# Exploring a minibinder against a DnaA C-terminal domain protein

The target is a chromosomal replication initiator DnaA C-terminal domain-containing protein from Mesorhizobium sp. Pch-S: MEPHRFCPFEGAGMSFVTPASQIIAGARPIVIPRTEAQQIIADVAHEHGVTYAEVLSASRARKLVVARYDAMAAVYRAKPQLSLMQMGKMFRRDPKTVWHGLMRRGLK

The starting design is an 81-residue minibinder: GPLSKEDQRRLDEIEDLYIELNNEYFIAVEKGEKLSEEFGRKVERAKELIAKMKKAELSEEHRKKVEFLEANNELFRAAYQ

Backbone model:
């Protein structure tokens, strides 16, 4: 289940064409792929003209609150099995805040 | 089969650490900032918990999840160094 939602080899398959001499001659930069949920958050942030970090920030600026709630909704639609606790940790928010955001979008 | 309560709590903590480390990593990359000493401590804590999980008798589902979490934790460790 988890391996199908996040596969580190999808991007790595493309990058395996990196020449072996580059690997031997020096360390490659470490590439850590985003989880599916993180990619959804990043995509929603981009659509709102804000950054991933701003969506996760404590800021209550109206533009960020709208983007954050839209991101919560998008993650929930894609992954309805996630608990409010799990989503709270993803967004650095109390689960009650996540519940409220989903309610505002008609998902709870 | 189901995990013992201790193994379930341990797995929950590993998953929590994974979420935290993943967020901290991508925020740091986005901002061009170094990973904190706290990031490094979380990586080591997750490593300790994963080692204990590997001693447990795990279903195939749980074993695959632990292997996935371990692989990602090693990437975080490499990125921190």
């Amino acid at each position: 289940m988890e391996p199908h939602r996040f596969c580190p080899f999808e991007g790595a398959g493309m990058s395996f064409v990196t020449p072996a001499s580059q690997i031997i001659a020096g360390a490659r930069p470490i590439v850590i792929p985003r989880t599916e949920a993180q990619q959804i958050i990043a995509d929603v942030a981009h659509e709102h003209g804000v950054t991933y970090a701003e969506v996760l920030s404590a800021s209550r600026a109206r533009k960020l609150v709208v983007a954050r709630y839209d991101a919560m909704a998008a993650v929930y639609r894609a992954k309805p099995q996630l608990s409010l606790m799990q989503m709270g940790k993803m967004f650095r928010r109390d689960p009650k805040t996540v519940w409220h955001g989903l309610m505002r979008r008609g998902l709870k | 089969g189901p995990l013992s309560k201790e193994d379930q709590r341990r797995l929950d903590e590993i998953e929590d650490l994974y979420i935290e480390l993943n967020n901290e990593y991508f925020i740091a990359v986005e901002k061009g900032e170094k990973l904190s000493e706290e990031f490094g401590r979380k990586v080591e804590r997750a490593k300790e918990l994963i080692a204990k999980m590997k001693k447990a008798e795990l279903s195939e589902e749980h074993r695959k999840k632990v292997e996935f979490l371990e692989a990602n934790n090693e990437l975080f460790r490499a990125a921190y160094q």

At the outset, the binder's first helix lies against target Gln38, Thr51 to Ala53, Leu56, Lys89 and Met90. Its first and third helices both meet a target loop around Ile30 and Ile32. All structures and binding effects here come from computer models, not measurements.

Each step mutates the incumbent, the best design so far, and only improvements are carried forward.

## Step 1: Ala79Leu

Binder Ala79, on the third helix, rests against target Ile30. What is the verdict on Ala79Leu: tighter, looser or the same binding?

Prediction: Looser. Leucine reaches both target Ile30 and Ile32, so the contacts alone do not explain the loss.

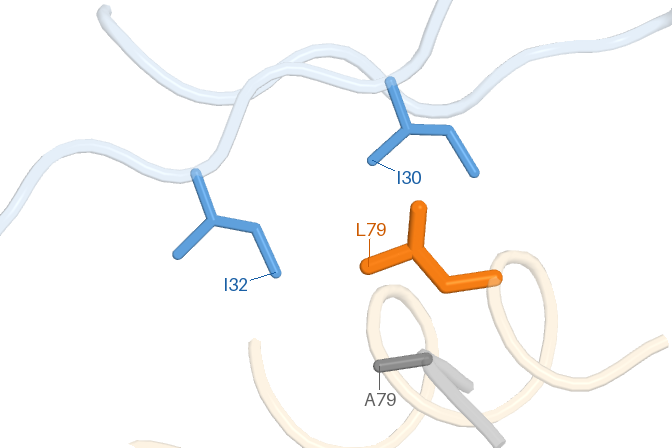
Ala79Leu is shown with the old side chain gray, the new one orange, and target Ile30 and Ile32 blue. The close-ups each come from a single predicted structure, whose polar contacts are dashed; the discussion ignores those that don't recur across predictions.

## Step 2: Phe26Tyr

Binder Phe26, on the first helix, lies against target Ile32, Pro33, Arg34 and Gln38. Does Phe26Tyr reduce affinity?

Prediction: Yes, it reduces it. Tyrosine hydrogen-bonds to the backbone of target Ile32 and Arg34 but leaves Gln38. The new bonds may not repay the cost of stripping water from its hydroxyl.

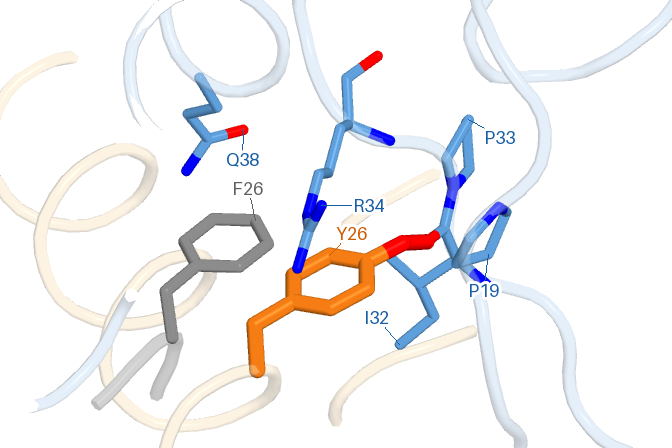
Phe26Tyr appears with target Ile32, Pro33, Arg34 and Gln38.

## Step 3: Ile19Gly

Binder Ile19, on the first helix, leans on target Lys89. Will Ile19Gly let the binder engage more strongly?

Prediction: No, far less strongly. No reliable bound arrangement emerges. Glycine probably both removes nonpolar cover from the lysine's long stem and destabilizes the helix.

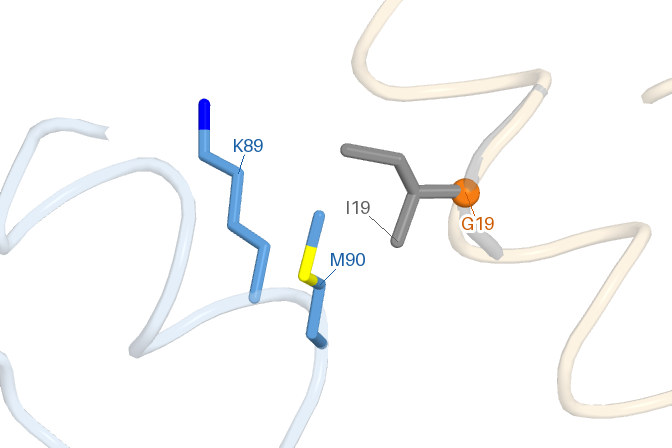
Ile19Gly is overlaid on the incumbent's pose beside target Lys89 and Met90.

## Step 4: Ile27Thr

Binder Ile27, on the first helix, covers target Tyr52 and Ala53. Is binding tighter, looser or the same with Ile27Thr?

Prediction: Much looser. The binder's placement becomes uncertain. Threonine may be too small and polar for this hydrophobic patch.

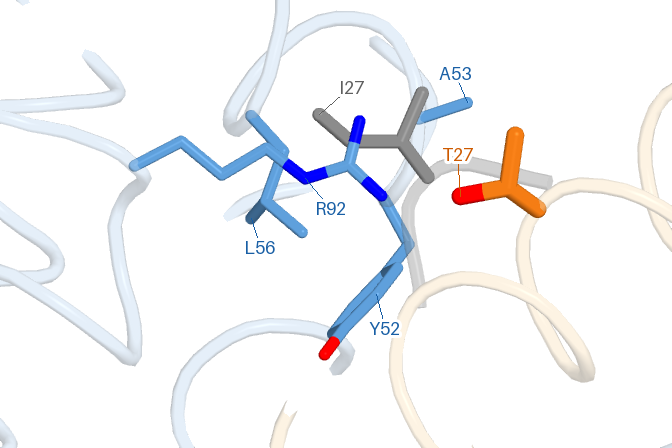
Ile27Thr appears with target Tyr52, Ala53, Leu56 and Arg92.

## Step 5: Tyr25Leu

Binder Tyr25, on the first helix, touches target Ile32 and hydrogen-bonds to the backbone of target Ile30. Does Tyr25Leu lower affinity?

Prediction: Yes, it lowers it. Leucine contacts target Ile23 and Ile32, but losing the ring and its hydrogen bond likely weakens the hold on the loop.

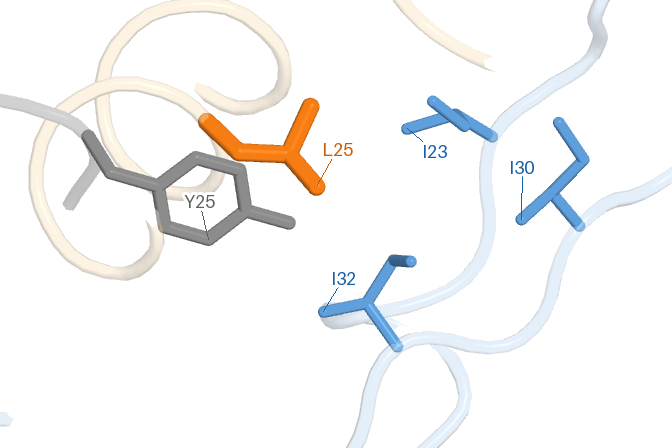
Tyr25Leu appears with target Ile23, Ile30 and Ile32.

## Step 6: Asn72Val

Binder Asn72, on the third helix, has no lasting contact with the target. Will Asn72Val make the binder hold on more strongly?

Prediction: No, about as strongly. Valine finds no partner either, which probably explains the tie. The incumbent keeps asparagine.

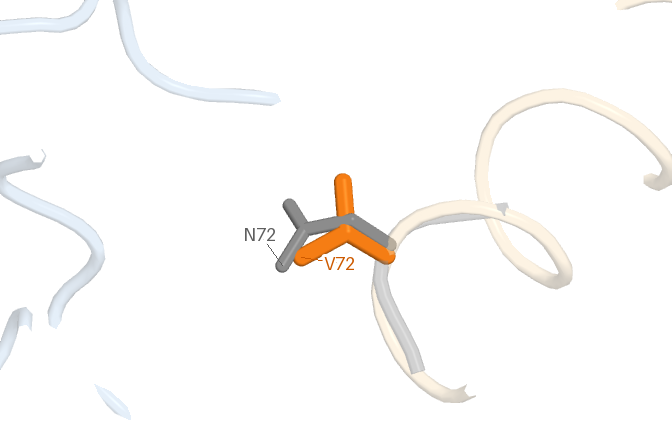
Asn72Val is shown with the incumbent overlaid on the variant's pose.

## Step 7: Glu30Leu

Binder Glu30, on the first helix, sits against target Thr51 and Tyr52 and hydrogen-bonds to the backbone of target Tyr52 and Ala53. Does Glu30Leu leave binding tighter, looser or the same?

Prediction: Far looser, with no dependable docking. Glutamate probably caps exposed backbone NH groups at the start of a target helix, which leucine cannot do.

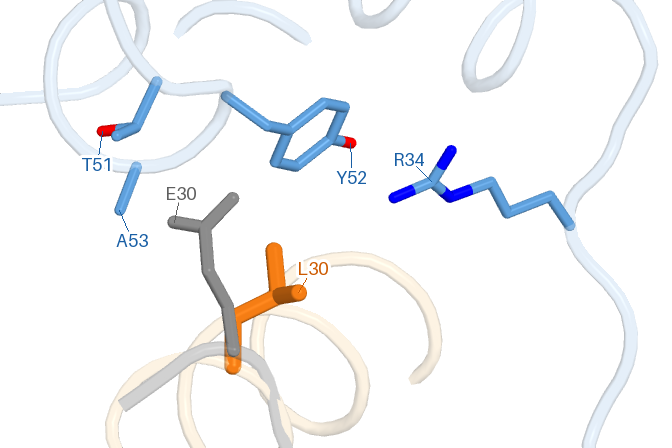
Glu30Leu appears with target Arg34, Thr51, Tyr52 and Ala53.

## Step 8: Tyr25Trp

Binder Tyr25 holds the target loop at Ile30 and Ile32. Does Tyr25Trp reduce affinity?

Prediction: No, it leaves it about as is. Tryptophan hydrogen-bonds to the backbone of target Ser21 and touches target Ser21 to Ile23, Ile30 and Ile32. Binder Phe26 also reaches that serine. A ring with a hydrogen-bond donor may be enough here, and tyrosine stays.

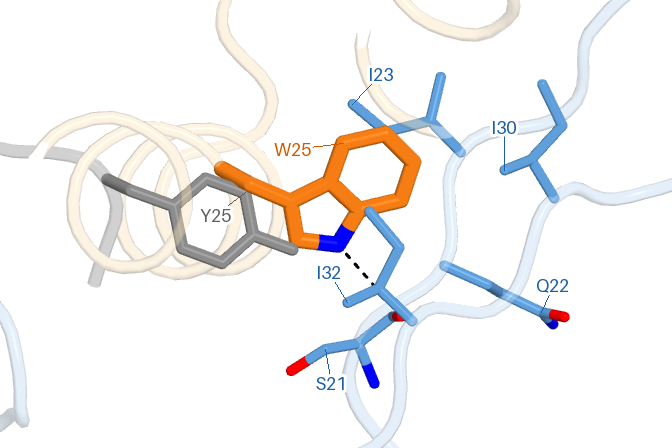
Tyr25Trp appears with target Ser21, Gln22, Ile23, Ile30 and Ile32.

## Step 9: Asn22Leu and Glu30Ile

On the binder's first helix, Asn22 hydrogen-bonds to target Gln38, and Glu30 to the target backbone at Tyr52 and Ala53. Will Asn22Leu with Glu30Ile strengthen binding?

Prediction: No, it weakens it greatly. No convincing complex forms. Neither new side chain can hydrogen-bond, a plausible cause, though their effects cannot be separated.

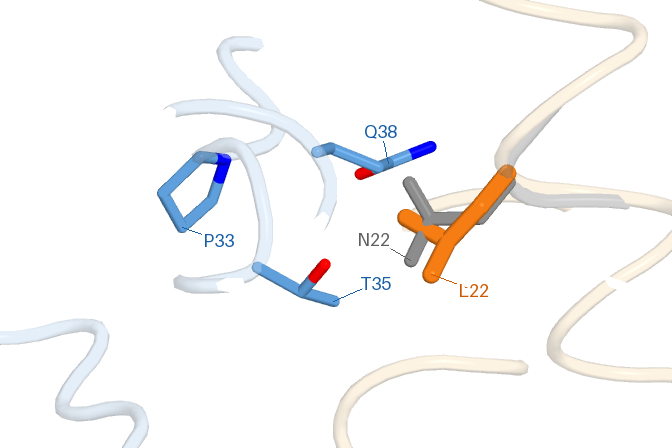
Asn22Leu is overlaid on the incumbent's pose beside target Pro33, Thr35 and Gln38.

## Step 10: Glu30Trp and Leu75His

Binder Glu30 grips the target backbone at Tyr52 and Ala53, while binder Leu75, on the third helix, meets target Ile32. What is the verdict on Glu30Trp with Leu75His: tighter, looser or the same?

Prediction: Much looser. The binder cannot be placed reliably. The lost backbone bonds, a polar histidine facing isoleucine, or both could be responsible.

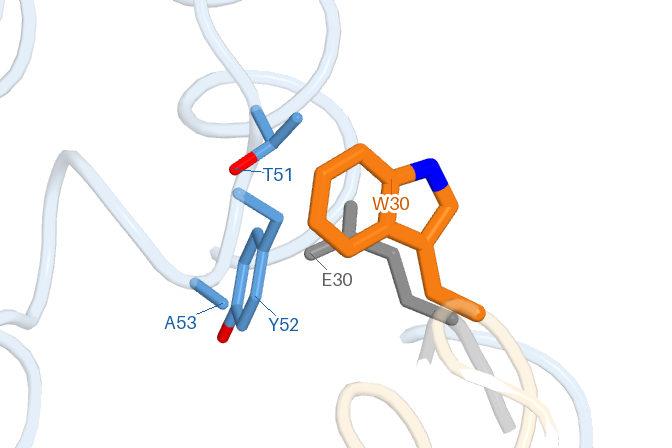
Glu30Trp is overlaid on the incumbent's pose beside target Thr51, Tyr52 and Ala53.

## Step 11: Ile19Asp and Glu30Asn

Binder Ile19 contacts target Lys89, and binder Glu30 contacts target Thr51 to Ala53. Do Ile19Asp and Glu30Asn together reduce affinity?

Prediction: Yes, sharply. No clear binding mode remains. Aspartate may cover the lysine's stem poorly, and the shorter, neutral asparagine may be a weak cap, but neither is tested alone.

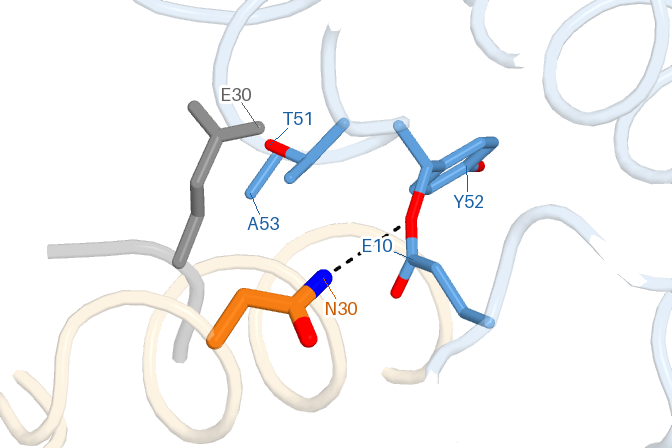
Glu30Asn appears with target Glu10, Thr51, Tyr52 and Ala53.

## Step 12: Tyr18Phe

Binder Tyr18, on the first helix, only grazes target Thr35. Will Tyr18Phe let the binder engage more strongly?

Prediction: Yes, more strongly, and this becomes the incumbent. The binder repositions, with its Phe18 against target Phe9, a nonpolar pairing that losing the hydroxyl plausibly favors. Binder Asp12 and Glu15 reach target Arg5 and Cys7 respectively, and binder Asp16 moves its salt bridge from target Lys89 to Arg5.

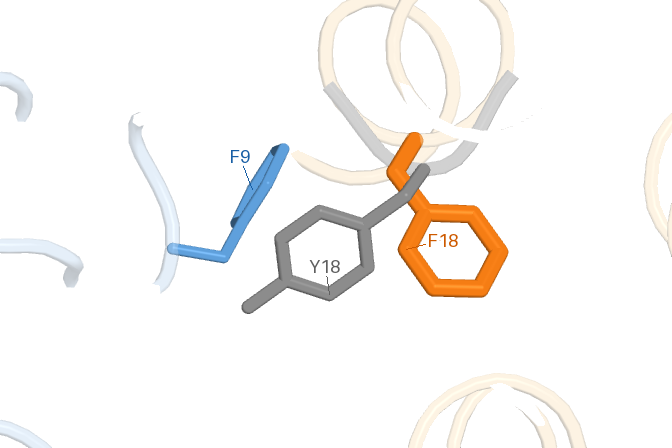
Tyr18Phe appears beside target Phe9, with the earlier binder overlaid on the new pose.

## Step 13: Asn72Glu

Binder Asn72 now touches target Phe16. Is binding tighter, looser or the same with Asn72Glu?

Prediction: Tighter, so the mutation is kept. Glutamate forms a salt bridge with target Arg5 and hydrogen-bonds to the backbone of target Ala20, suggesting that charge and reach both help.

The binder moves again: its Asp16 regains target Lys89 and its Ala71 meets target Pro19, while its Asp12 and Glu15 release target Arg5 and Cys7.

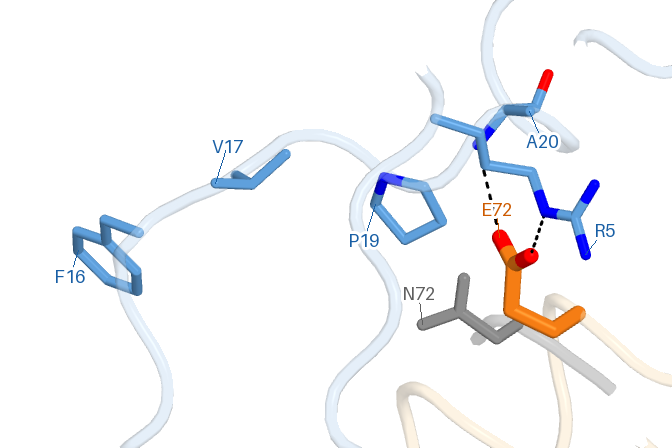
Asn72Glu appears with target Arg5, Phe16, Pro19 and Ala20.

## Step 14: Glu24Asp and Phe26Asn

On the binder's first helix, Glu24 just brushes target Arg92, and Phe26 now rests on target Arg34. Does Glu24Asp with Phe26Asn lower affinity?

Prediction: No, it raises it, and both join the incumbent. Aspartate forms a salt bridge with target Arg92. Asparagine hydrogen-bonds to target Arg34 and lies against it and target Tyr52. Either arginine pairing, or both, could explain the gain.

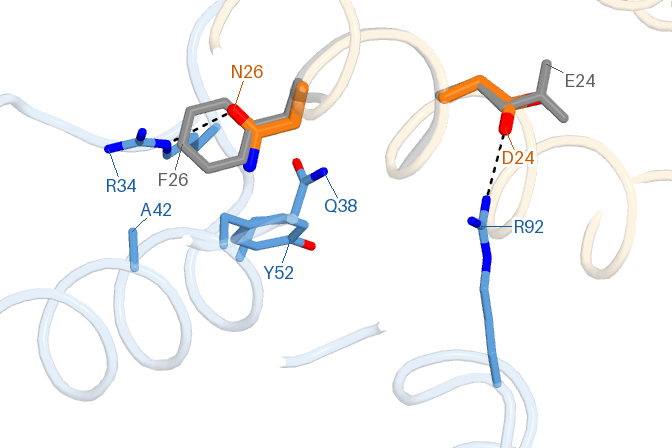
Glu24Asp and Phe26Asn appear with target Arg34, Gln38, Tyr52 and Arg92.

## Step 15: Glu72Ala

Binder Glu72 links target Arg5 and the backbone of target Ala20. Will Glu72Ala let the binder engage more strongly?

Prediction: No, far less strongly. Alanine keeps no regular contact, and the binder shifts. Its Leu11 and Glu15 leave target Phe9, and Glu15 also loses a hydrogen bond to target Gln86. Binder Glu72 therefore seems to steady the wider interface.

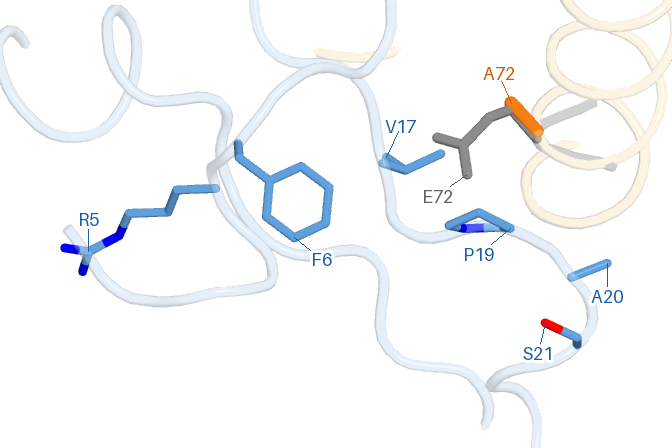
Glu72Ala appears with target Arg5, Pro19, Ala20 and Ser21.

## Step 16: Asn23Ser and Glu72Asn

Binder Asn23, on the first helix, touches target Leu56 and hydrogen-bonds to target Tyr52 and the Met90 backbone. Binder Glu72 holds target Arg5 and Ala20. Do Asn23Ser and Glu72Asn leave binding tighter, looser or the same?

Prediction: Far looser. Serine bonds to target Arg92 instead, and asparagine returns to target Phe16. The shifted binder gains some contacts, but its Leu11 and Glu15 again leave target Phe9. Undoing step 13 probably contributes, while serine's share is unknown.

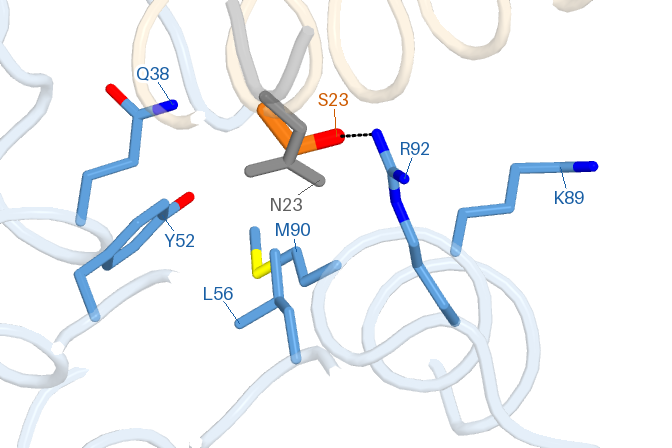
Asn23Ser appears with target Tyr52, Leu56, Met90 and Arg92.

## Step 17: Leu11Tyr

Binder Leu11, on the first helix, nestles against target Phe9. Does Leu11Tyr reduce affinity?

Prediction: Yes, it reduces it. Tyrosine finds no stable partner, and binder Ala71 loses target Pro19. The bulky ring may not fit where leucine does.

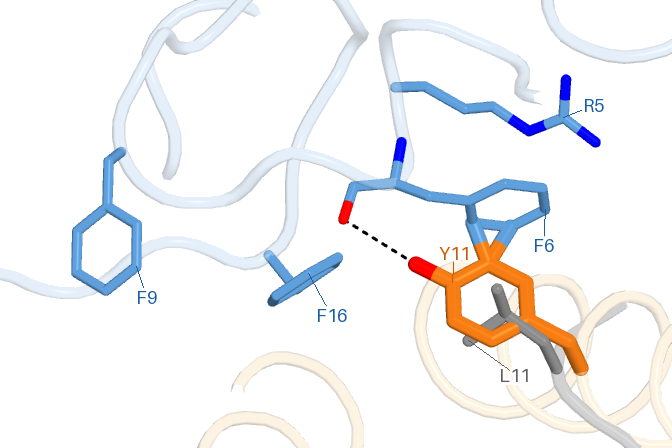
Leu11Tyr appears with target Arg5, Phe6, Phe9 and Phe16.

## What does this target want from a binder?

The best design comes from step 14, carries Tyr18Phe, Glu24Asp, Phe26Asn and Asn72Glu, and is predicted to bind far better than the start: GPLSKEDQRRLDEIEDLFIELNNDYNIAVEKGEKLSEEFGRKVERAKELIAKMKKAELSEEHRKKVEFLEAENELFRAAYQ

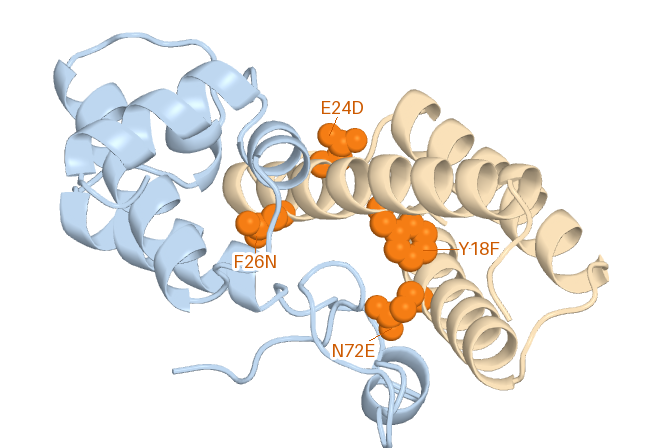
The final complex shows the target pale blue, the binder pale orange and the mutated side chains as orange spheres.

The predictions favor nonpolar side chains along the binder's first helix: Leu11 and Phe18 against target Phe9, Ile19 against target Lys89 and Met90, and Ile27 against target Tyr52 and Ala53. On the third helix, binder Phe68 and Leu75 add hydrophobic contacts, though neither is tested alone.

They also favor well-placed acids, with binder Glu30 at the backbone of target Tyr52 and Ala53, and binder Glu72 at target Arg5 and Ala20. Binder Asp24 and Asn26, facing target arginines, are supported as a pair. Binder Asn22 and Asn23 supply further hydrogen bonds, and position 25 suits an aromatic hydrogen-bond donor.

The predictions argue against replacing binder Glu30 or Glu72, shrinking its Ile19 or Ile27, and placing tyrosine at 11 or 26 or leucine at 79. Extra contacts alone do not ensure tighter modelled binding.